A surface that mixes carboxylates with small hydrophobic patches sets a binder two chemical tasks: offering hydrogen bonds to the acids and covering the nonpolar side chains between them. The site here, on an ATP-binding protein from Winkia, was such a surface, and the binder was a nanobody. Every structure and every effect on binding described here was computed rather than measured.

Target sequence: MKIKIGLRENSRELIVKTDLDAQALAQEISAAAKEARALVFEAEKQDTVILPATGIAYVQVVTEEPRKVGFGL

Starting nanobody: QVQLQESGGGLVQAGGSLRLSCATSTHISNLKSMAWFRQAPGKEREFVAVLRLKTGITDYANSVKNRFTISRDNAKNTVYLQMNSLKPEDTAVYYCAASNRYVFTTLAEFYNNWGQGTQVTVSS

Modelled complex:
Amino acid sequence: MKIKIGLRENSRELIVKTDLDAQALAQEISAAAKEARALVFEAEKQDTVILPATGIAYVQVVTEEPRKVGFGL
Amino acid sequence: QVQLQESGGGLVQAGGSLRLSCATSTHISNLKSMAWFRQAPGKEREFVAVLRLKTGITDYANSVKNRFTISRDNAKNTVYLQMNSLKPEDTAVYYCAASNRYVFTTLAEFYNNWGQGTQVTVSS
Repeated sequence: MKIKIGLRENSRELIVKTDLDAQALAQEISAAAKEARALVFEAEKQDTVILPATGIAYVQVVTEEPRKVGFGL
Repeated sequence: QVQLQESGGGLVQAGGSLRLSCATSTHISNLKSMAWFRQAPGKEREFVAVLRLKTGITDYANSVKNRFTISRDNAKNTVYLQMNSLKPEDTAVYYCAASNRYVFTTLAEFYNNWGQGTQVTVSS
């Protein structure tokens, strides 16, 4: 799953892959924030991303559709 | 199919120490994470510790933080749980779990390989 992570005090988003689904990710973010743990994102062919749960402003699950053949969209 | 075999459980007095072992049937480098869960009678299985095998980064449940240490020995294809300053509330069946996917969650449903469990009993 590809996600965009919005950071507190930073306008740039992180783009991260995770093998978690959206429900599991929401639960892990909530648990990490409550317990003052860092989030660690590892994935195939991705550098490891470590961030404090309190540094997250939002998370967007990215949905991509296949390109349509023809008109070039 | 990865097979996991726990050992090292037993009876120990409060304040004591115990080390659990989890041997794997594969090279540990073929796995992405190994974790410990525990289940006390009448309760749901709860997260204890996780080791991310690529980076060595660990996490612990707050109830065991600073008392338990997860570690590995690659030569023996074994993961350990060192349990110090044991309390009666640590009494449970301890399960080793593993994943070949990058899922480092406190949620048991994301681990697809499990051991049979080993009993740890802490007396007061």

Numbering runs sequentially along each chain, not by an antibody scheme. At the start, the binder's CDR3 reached from the target's Asp19 and Leu20 to a helix bearing Ala24, Gln27 and Glu28, while CDR2 lay against target Arg37, Val40, Glu42 and Ile50. Each trial was built from the best design so far, called the reference, and compared with it.

The first trial put histidine in place of Arg101, aspartate in place of Tyr102, methionine in place of Phe104 and leucine in place of Thr105, all in CDR3. The model said this greatly strengthened the interface, and it became the reference. His101 hydrogen-bonded to target Asp19 itself, where arginine had reached its backbone. Asp102, despite the like charge of target Asp19, hydrogen-bonded to that residue's backbone and to target Thr18. Positions 102 and 104 gained backbone pairing with target Glu42 and Val40, respectively. Leu105 gave up a hydrogen bond to target Glu28 but covered Leu20. No single replacement could be credited.

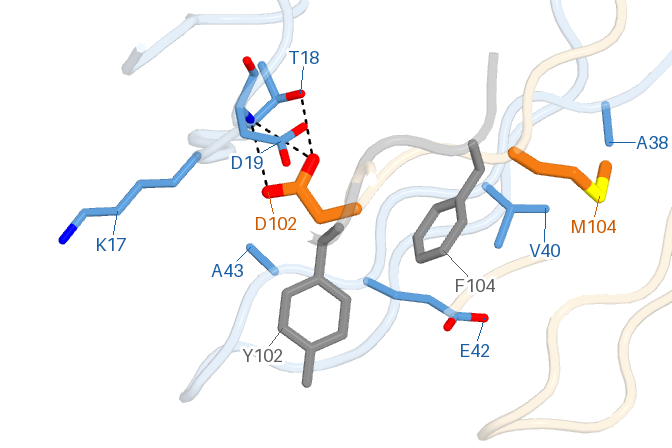
Aspartate in place of Tyr102 and methionine in place of Phe104 near target Thr18, Asp19, Val40 and Glu42, with old side chains gray, new ones orange and target residues blue. Dashes in these pictures mark polar contacts in a single prediction; some don't hold up in repeat predictions, and the text doesn't count them.

The second trial's variant had lysine in place of Val103 and was predicted to be a far weaker binder. Valine had nestled against target Leu20 and Phe41, whereas the variant could not be placed reliably. A long, charged side chain probably did not suit that nonpolar spot.

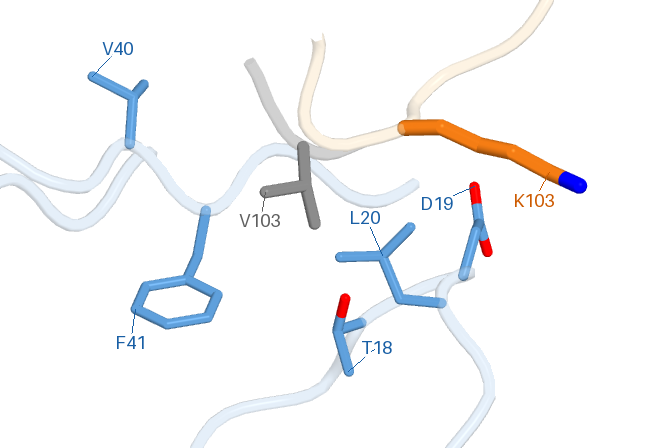
Lysine in place of Val103, with target Leu20, Val40 and Phe41.

In the third trial, the model suggested that lysine in place of Glu109, with tyrosine in place of Phe110, enhanced recognition of the target. Glutamate had only grazed target Gln27. Both new side chains hydrogen-bonded to it, and tyrosine kept the ring's contacts with target Ala24 and Gln27. Either new bond may have helped, and the pair was carried forward.

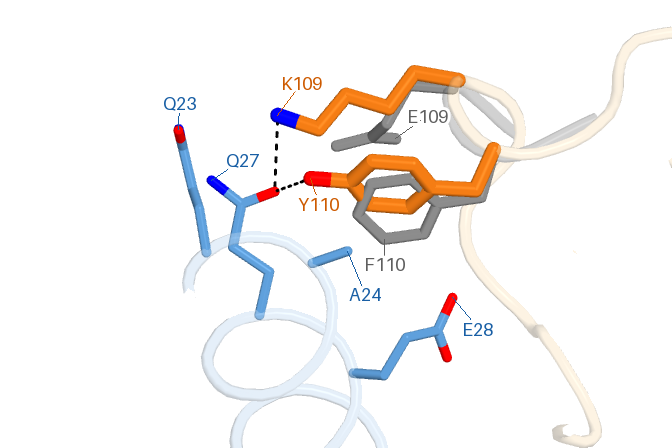
Lysine in place of Glu109 and tyrosine in place of Phe110, beside target Ala24 and Gln27.

If serine stood in place of both Lys54 and Asp59, tyrosine in place of Leu107 and asparagine in place of Tyr110, as in the fourth trial, the binder was expected to bind far worse. No dependable arrangement emerged. Leu107 and Tyr110 had both rested on the target helix, so that contact may have suffered, though the CDR2 replacements could have contributed.

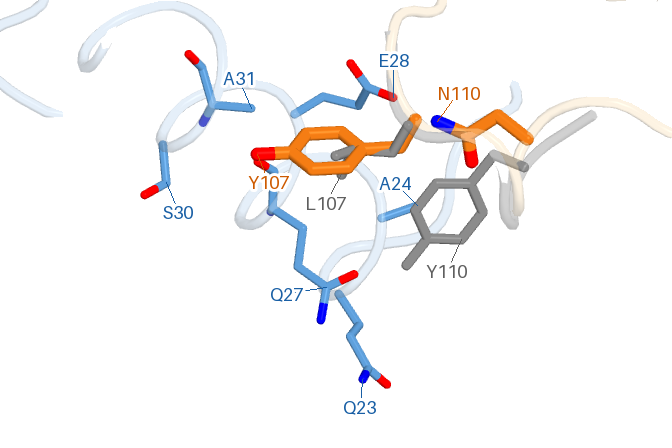
Tyrosine in place of Leu107 and asparagine in place of Tyr110, laid onto the reference's pose near target Ala24, Gln27, Glu28 and Ala31.

Following the fifth trial's asparagine in place of Leu105, the modelled complex was much less stable. Leucine had lain against target Leu20 and Glu28, which the similarly sized but polar asparagine scarcely reached. This position apparently needed nonpolar contact.

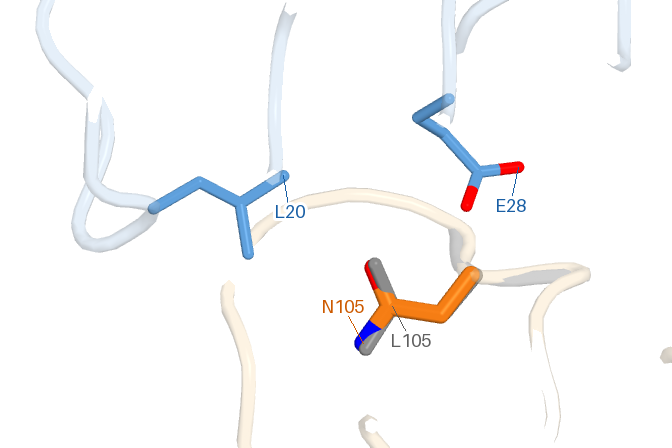
Asparagine in place of Leu105, with target Leu20 and Glu28.

The sixth trial put histidine in place of Asp59 in CDR2, and the model said this weakened the interface. Histidine stayed against target Arg37 and added a hydrogen bond to Glu35, but the binder's framework Asn62 lost hydrogen bonds to that glutamate, and its Phe47 left Arg37. Those losses, or removing a negative charge beside arginine, may have outweighed the gain.

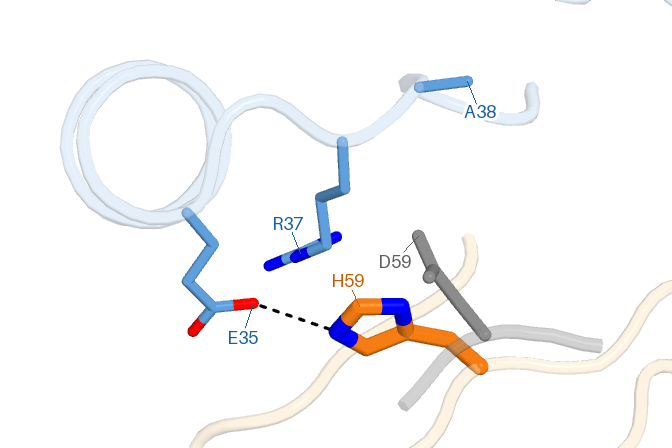
Histidine in place of Asp59, near target Glu35 and Arg37.

Built with arginine in place of Tyr110, the seventh trial's variant was the weaker binder in the prediction. Arginine still touched target Ala24 and hydrogen-bonded to Gln27, but no longer lay snugly against the glutamine. A flexible chain seemed a poorer fit to the helix than a ring.

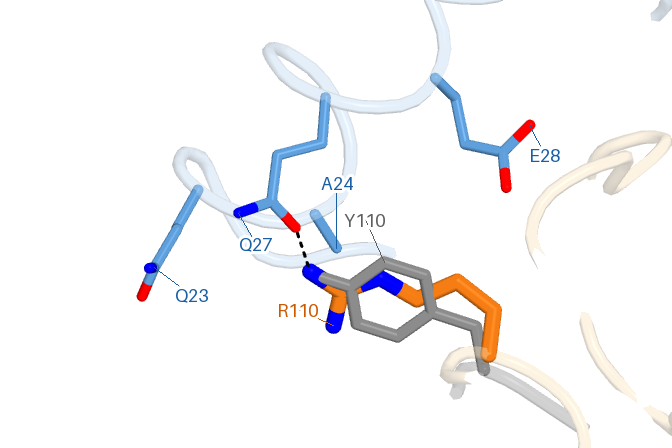
Arginine in place of Tyr110, beside target Ala24, Gln27 and Glu28.

For the eighth trial, the model suggested that serine in place of Ile57, with glutamate in place of Asp59, hindered recognition. The longer acid gained a hydrogen bond to the backbone of target Ala38, but serine hardly reached target Val40 and Ile50, which isoleucine had covered. Uncovering that hydrophobic patch was a plausible cost, though untested alone.

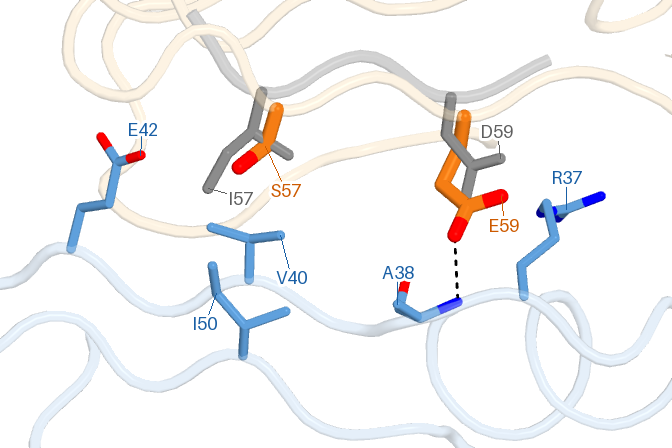
Serine in place of Ile57 and glutamate in place of Asp59, with target Arg37, Ala38, Val40 and Ile50.

With alanine in place of Asn100 and aspartate in place of Leu107, the ninth trial's binder was expected to bind far worse. Position 100 only brushed target Asp19 either way. Leucine had sat against target Gln27, Glu28 and Ala31, whereas aspartate held no lasting contact, perhaps because Glu28 repelled it. The binder's Asn62 also let go of target Glu35.

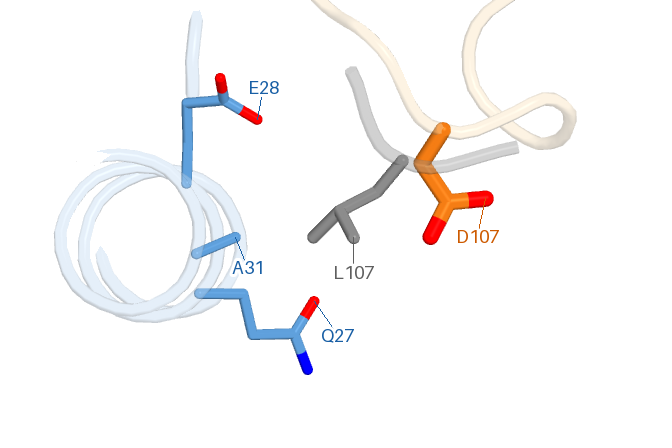
Aspartate in place of Leu107, near target Gln27, Glu28 and Ala31.

The tenth trial combined phenylalanine in place of Ile57, leucine in place of His101, asparagine in place of Asp102 and isoleucine in place of Leu107. The resulting complex was computed to be much less stable. Positions 57 and 107 kept their neighbours, although 107 lost its backbone hydrogen bond to target Glu28. Leu101 could not replace histidine's bond to target Asp19, and Asn102 lost those to target Thr18 and the Asp19 backbone. Thinning this polar network may have cost more than removing the like charge saved.

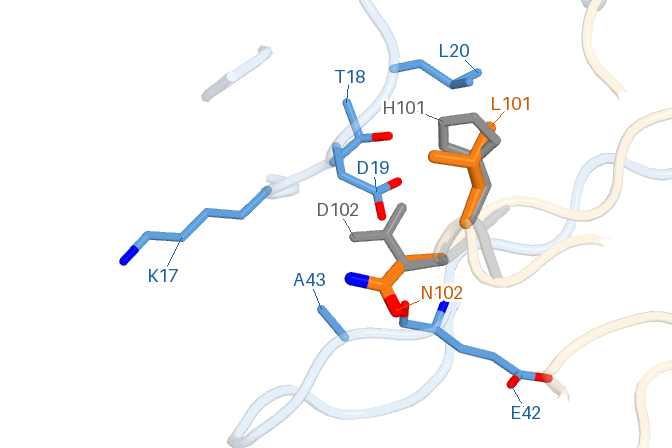
Leucine in place of His101 and asparagine in place of Asp102, with target Thr18, Asp19, Leu20 and Glu42.

The eleventh trial put serine in place of Asp59, isoleucine in place of Asp102, asparagine in place of Leu107 and alanine in place of Tyr110. The model said this greatly weakened the interface, and it found no trustworthy placement. The side chains that had met target Arg37, Thr18 and the helix were all changed, so the cause could not be isolated.

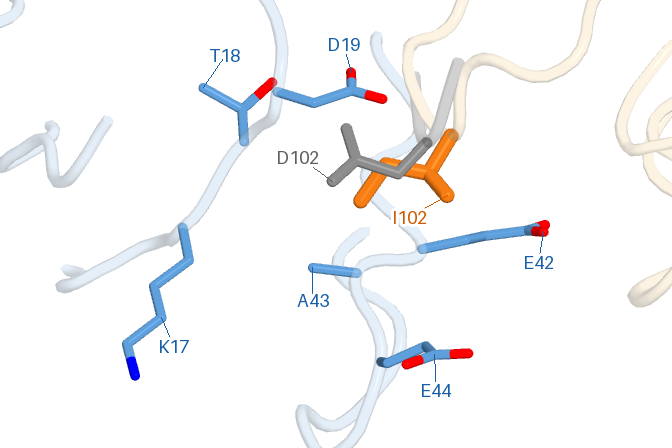
Isoleucine in place of Asp102, laid onto the reference's pose near target Thr18, Asp19 and Glu42.

The twelfth trial's variant had arginine in place of His101, phenylalanine in place of Met104, threonine in place of Leu105 and aspartate in place of Asn112. It was predicted to be a far weaker binder, with its position on the target uncertain. Asn112 had made no stable contact, while the other replacements restored starting residues. That fitted a role for His101, Met104 or Leu105 in the earlier gain, without separating them.

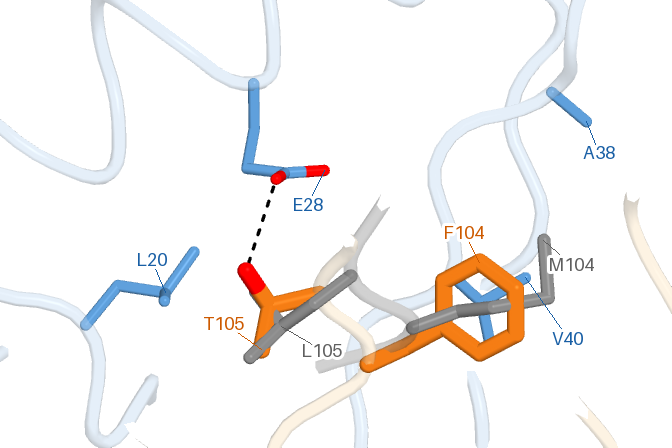
Phenylalanine in place of Met104 and threonine in place of Leu105, with target Leu20, Glu28 and Val40.

In the thirteenth trial, the model suggested that histidine in place of Tyr110 enhanced recognition, and this variant became the reference. Like tyrosine, histidine touched target Ala24 and hydrogen-bonded to Gln27, but it also met and hydrogen-bonded to Glu28. Its compact polar ring probably suited bridging these neighbouring helix residues.

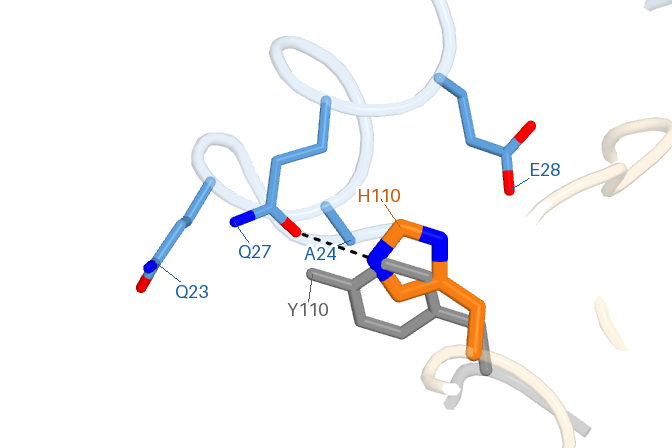
Histidine in place of Tyr110, beside target Ala24, Gln27 and Glu28.

If phenylalanine stood in place of Leu105 and isoleucine in place of Leu107, as in the fourteenth trial, binding was expected to be far worse. Both kept their target partners, but the binder's His101 lost touch with target Leu20 and its Asn62 lost a hydrogen bond to target Glu35. Altered shape may have unsettled the fit.

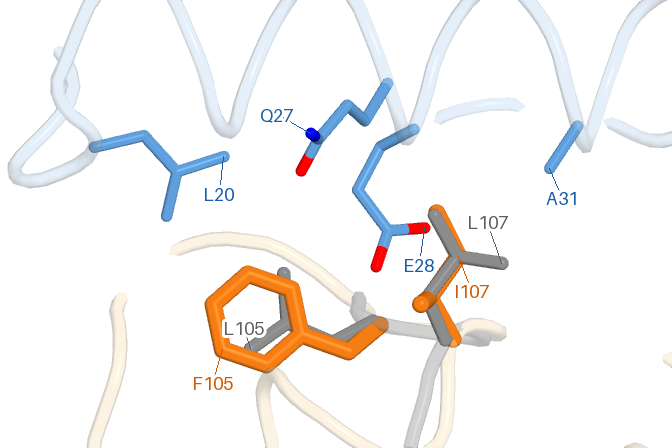
Phenylalanine in place of Leu105 and isoleucine in place of Leu107, with target Leu20, Gln27, Glu28 and Ala31.

Following the fifteenth trial's phenylalanine in place of Leu105 alone, the modelled complex was much less stable. This replacement was therefore enough for a large loss without Ile107. The ring still met target Leu20 and Glu28, so the contacts did not explain the result, though its bulk may have fitted poorly.

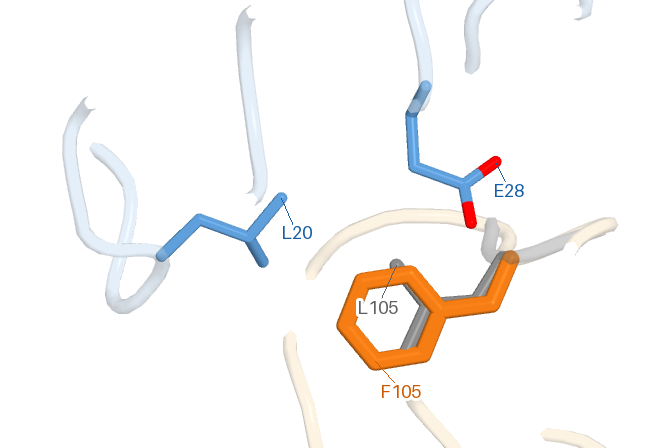
Phenylalanine in place of Leu105, with target Leu20 and Glu28.

The sixteenth trial put threonine in place of Val103, and the model said this left the interface about as strong as before. Shaped like valine, threonine still touched target Leu20 and Phe41. It gained a hydrogen bond to target Thr18 while the binder's Asp102 lost its own, an apparently even trade. The reference kept valine.

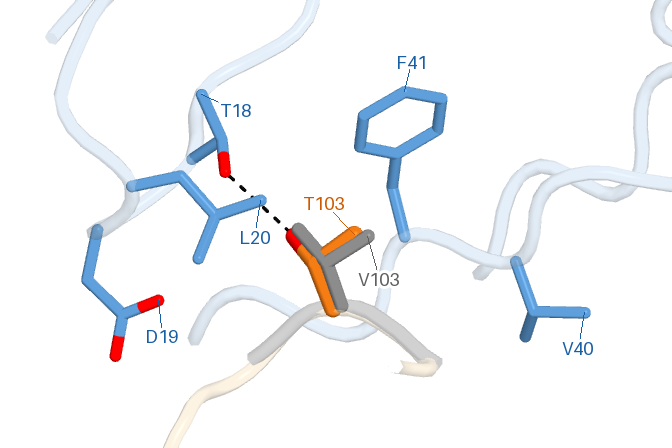
Threonine in place of Val103, with target Thr18, Leu20 and Phe41.

The best design was thus that of the thirteenth trial, carrying His101, Asp102, Met104, Leu105, Lys109 and His110. Its interface was confidently modelled, and it was predicted to bind far better than the start.

Final nanobody: QVQLQESGGGLVQAGGSLRLSCATSTHISNLKSMAWFRQAPGKEREFVAVLRLKTGITDYANSVKNRFTISRDNAKNTVYLQMNSLKPEDTAVYYCAASNHDVMLTLAKHYNNWGQGTQVTVSS

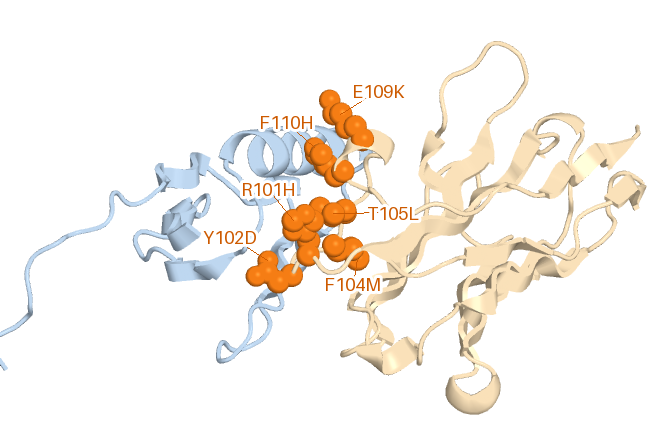
The whole final complex, with the target pale blue, the binder pale orange and side chains that differ from the start as orange spheres.

The predictions favored an interface carried mainly by CDR3. Single replacements gave the clearest guidance: a small branched residue at binder position 103 against target Leu20 and Phe41, leucine at 105 against Leu20 and Glu28, histidine at 110 bridging Gln27 and Glu28, and aspartate rather than histidine at 59 beside Arg37. Combined replacements suggested, less firmly, hydrogen-bonding side chains at 101 and 102 for target Asp19 and Thr18, methionine at 104 along Val40, leucine at 107 on the helix, and a hydrophobe at 57 over Val40 and Ile50. The predictions argued against lysine at 103, asparagine or phenylalanine at 105, arginine at 110, and probably an acid at 107. Added hydrogen bonds seemed to help only where the surrounding fit was preserved.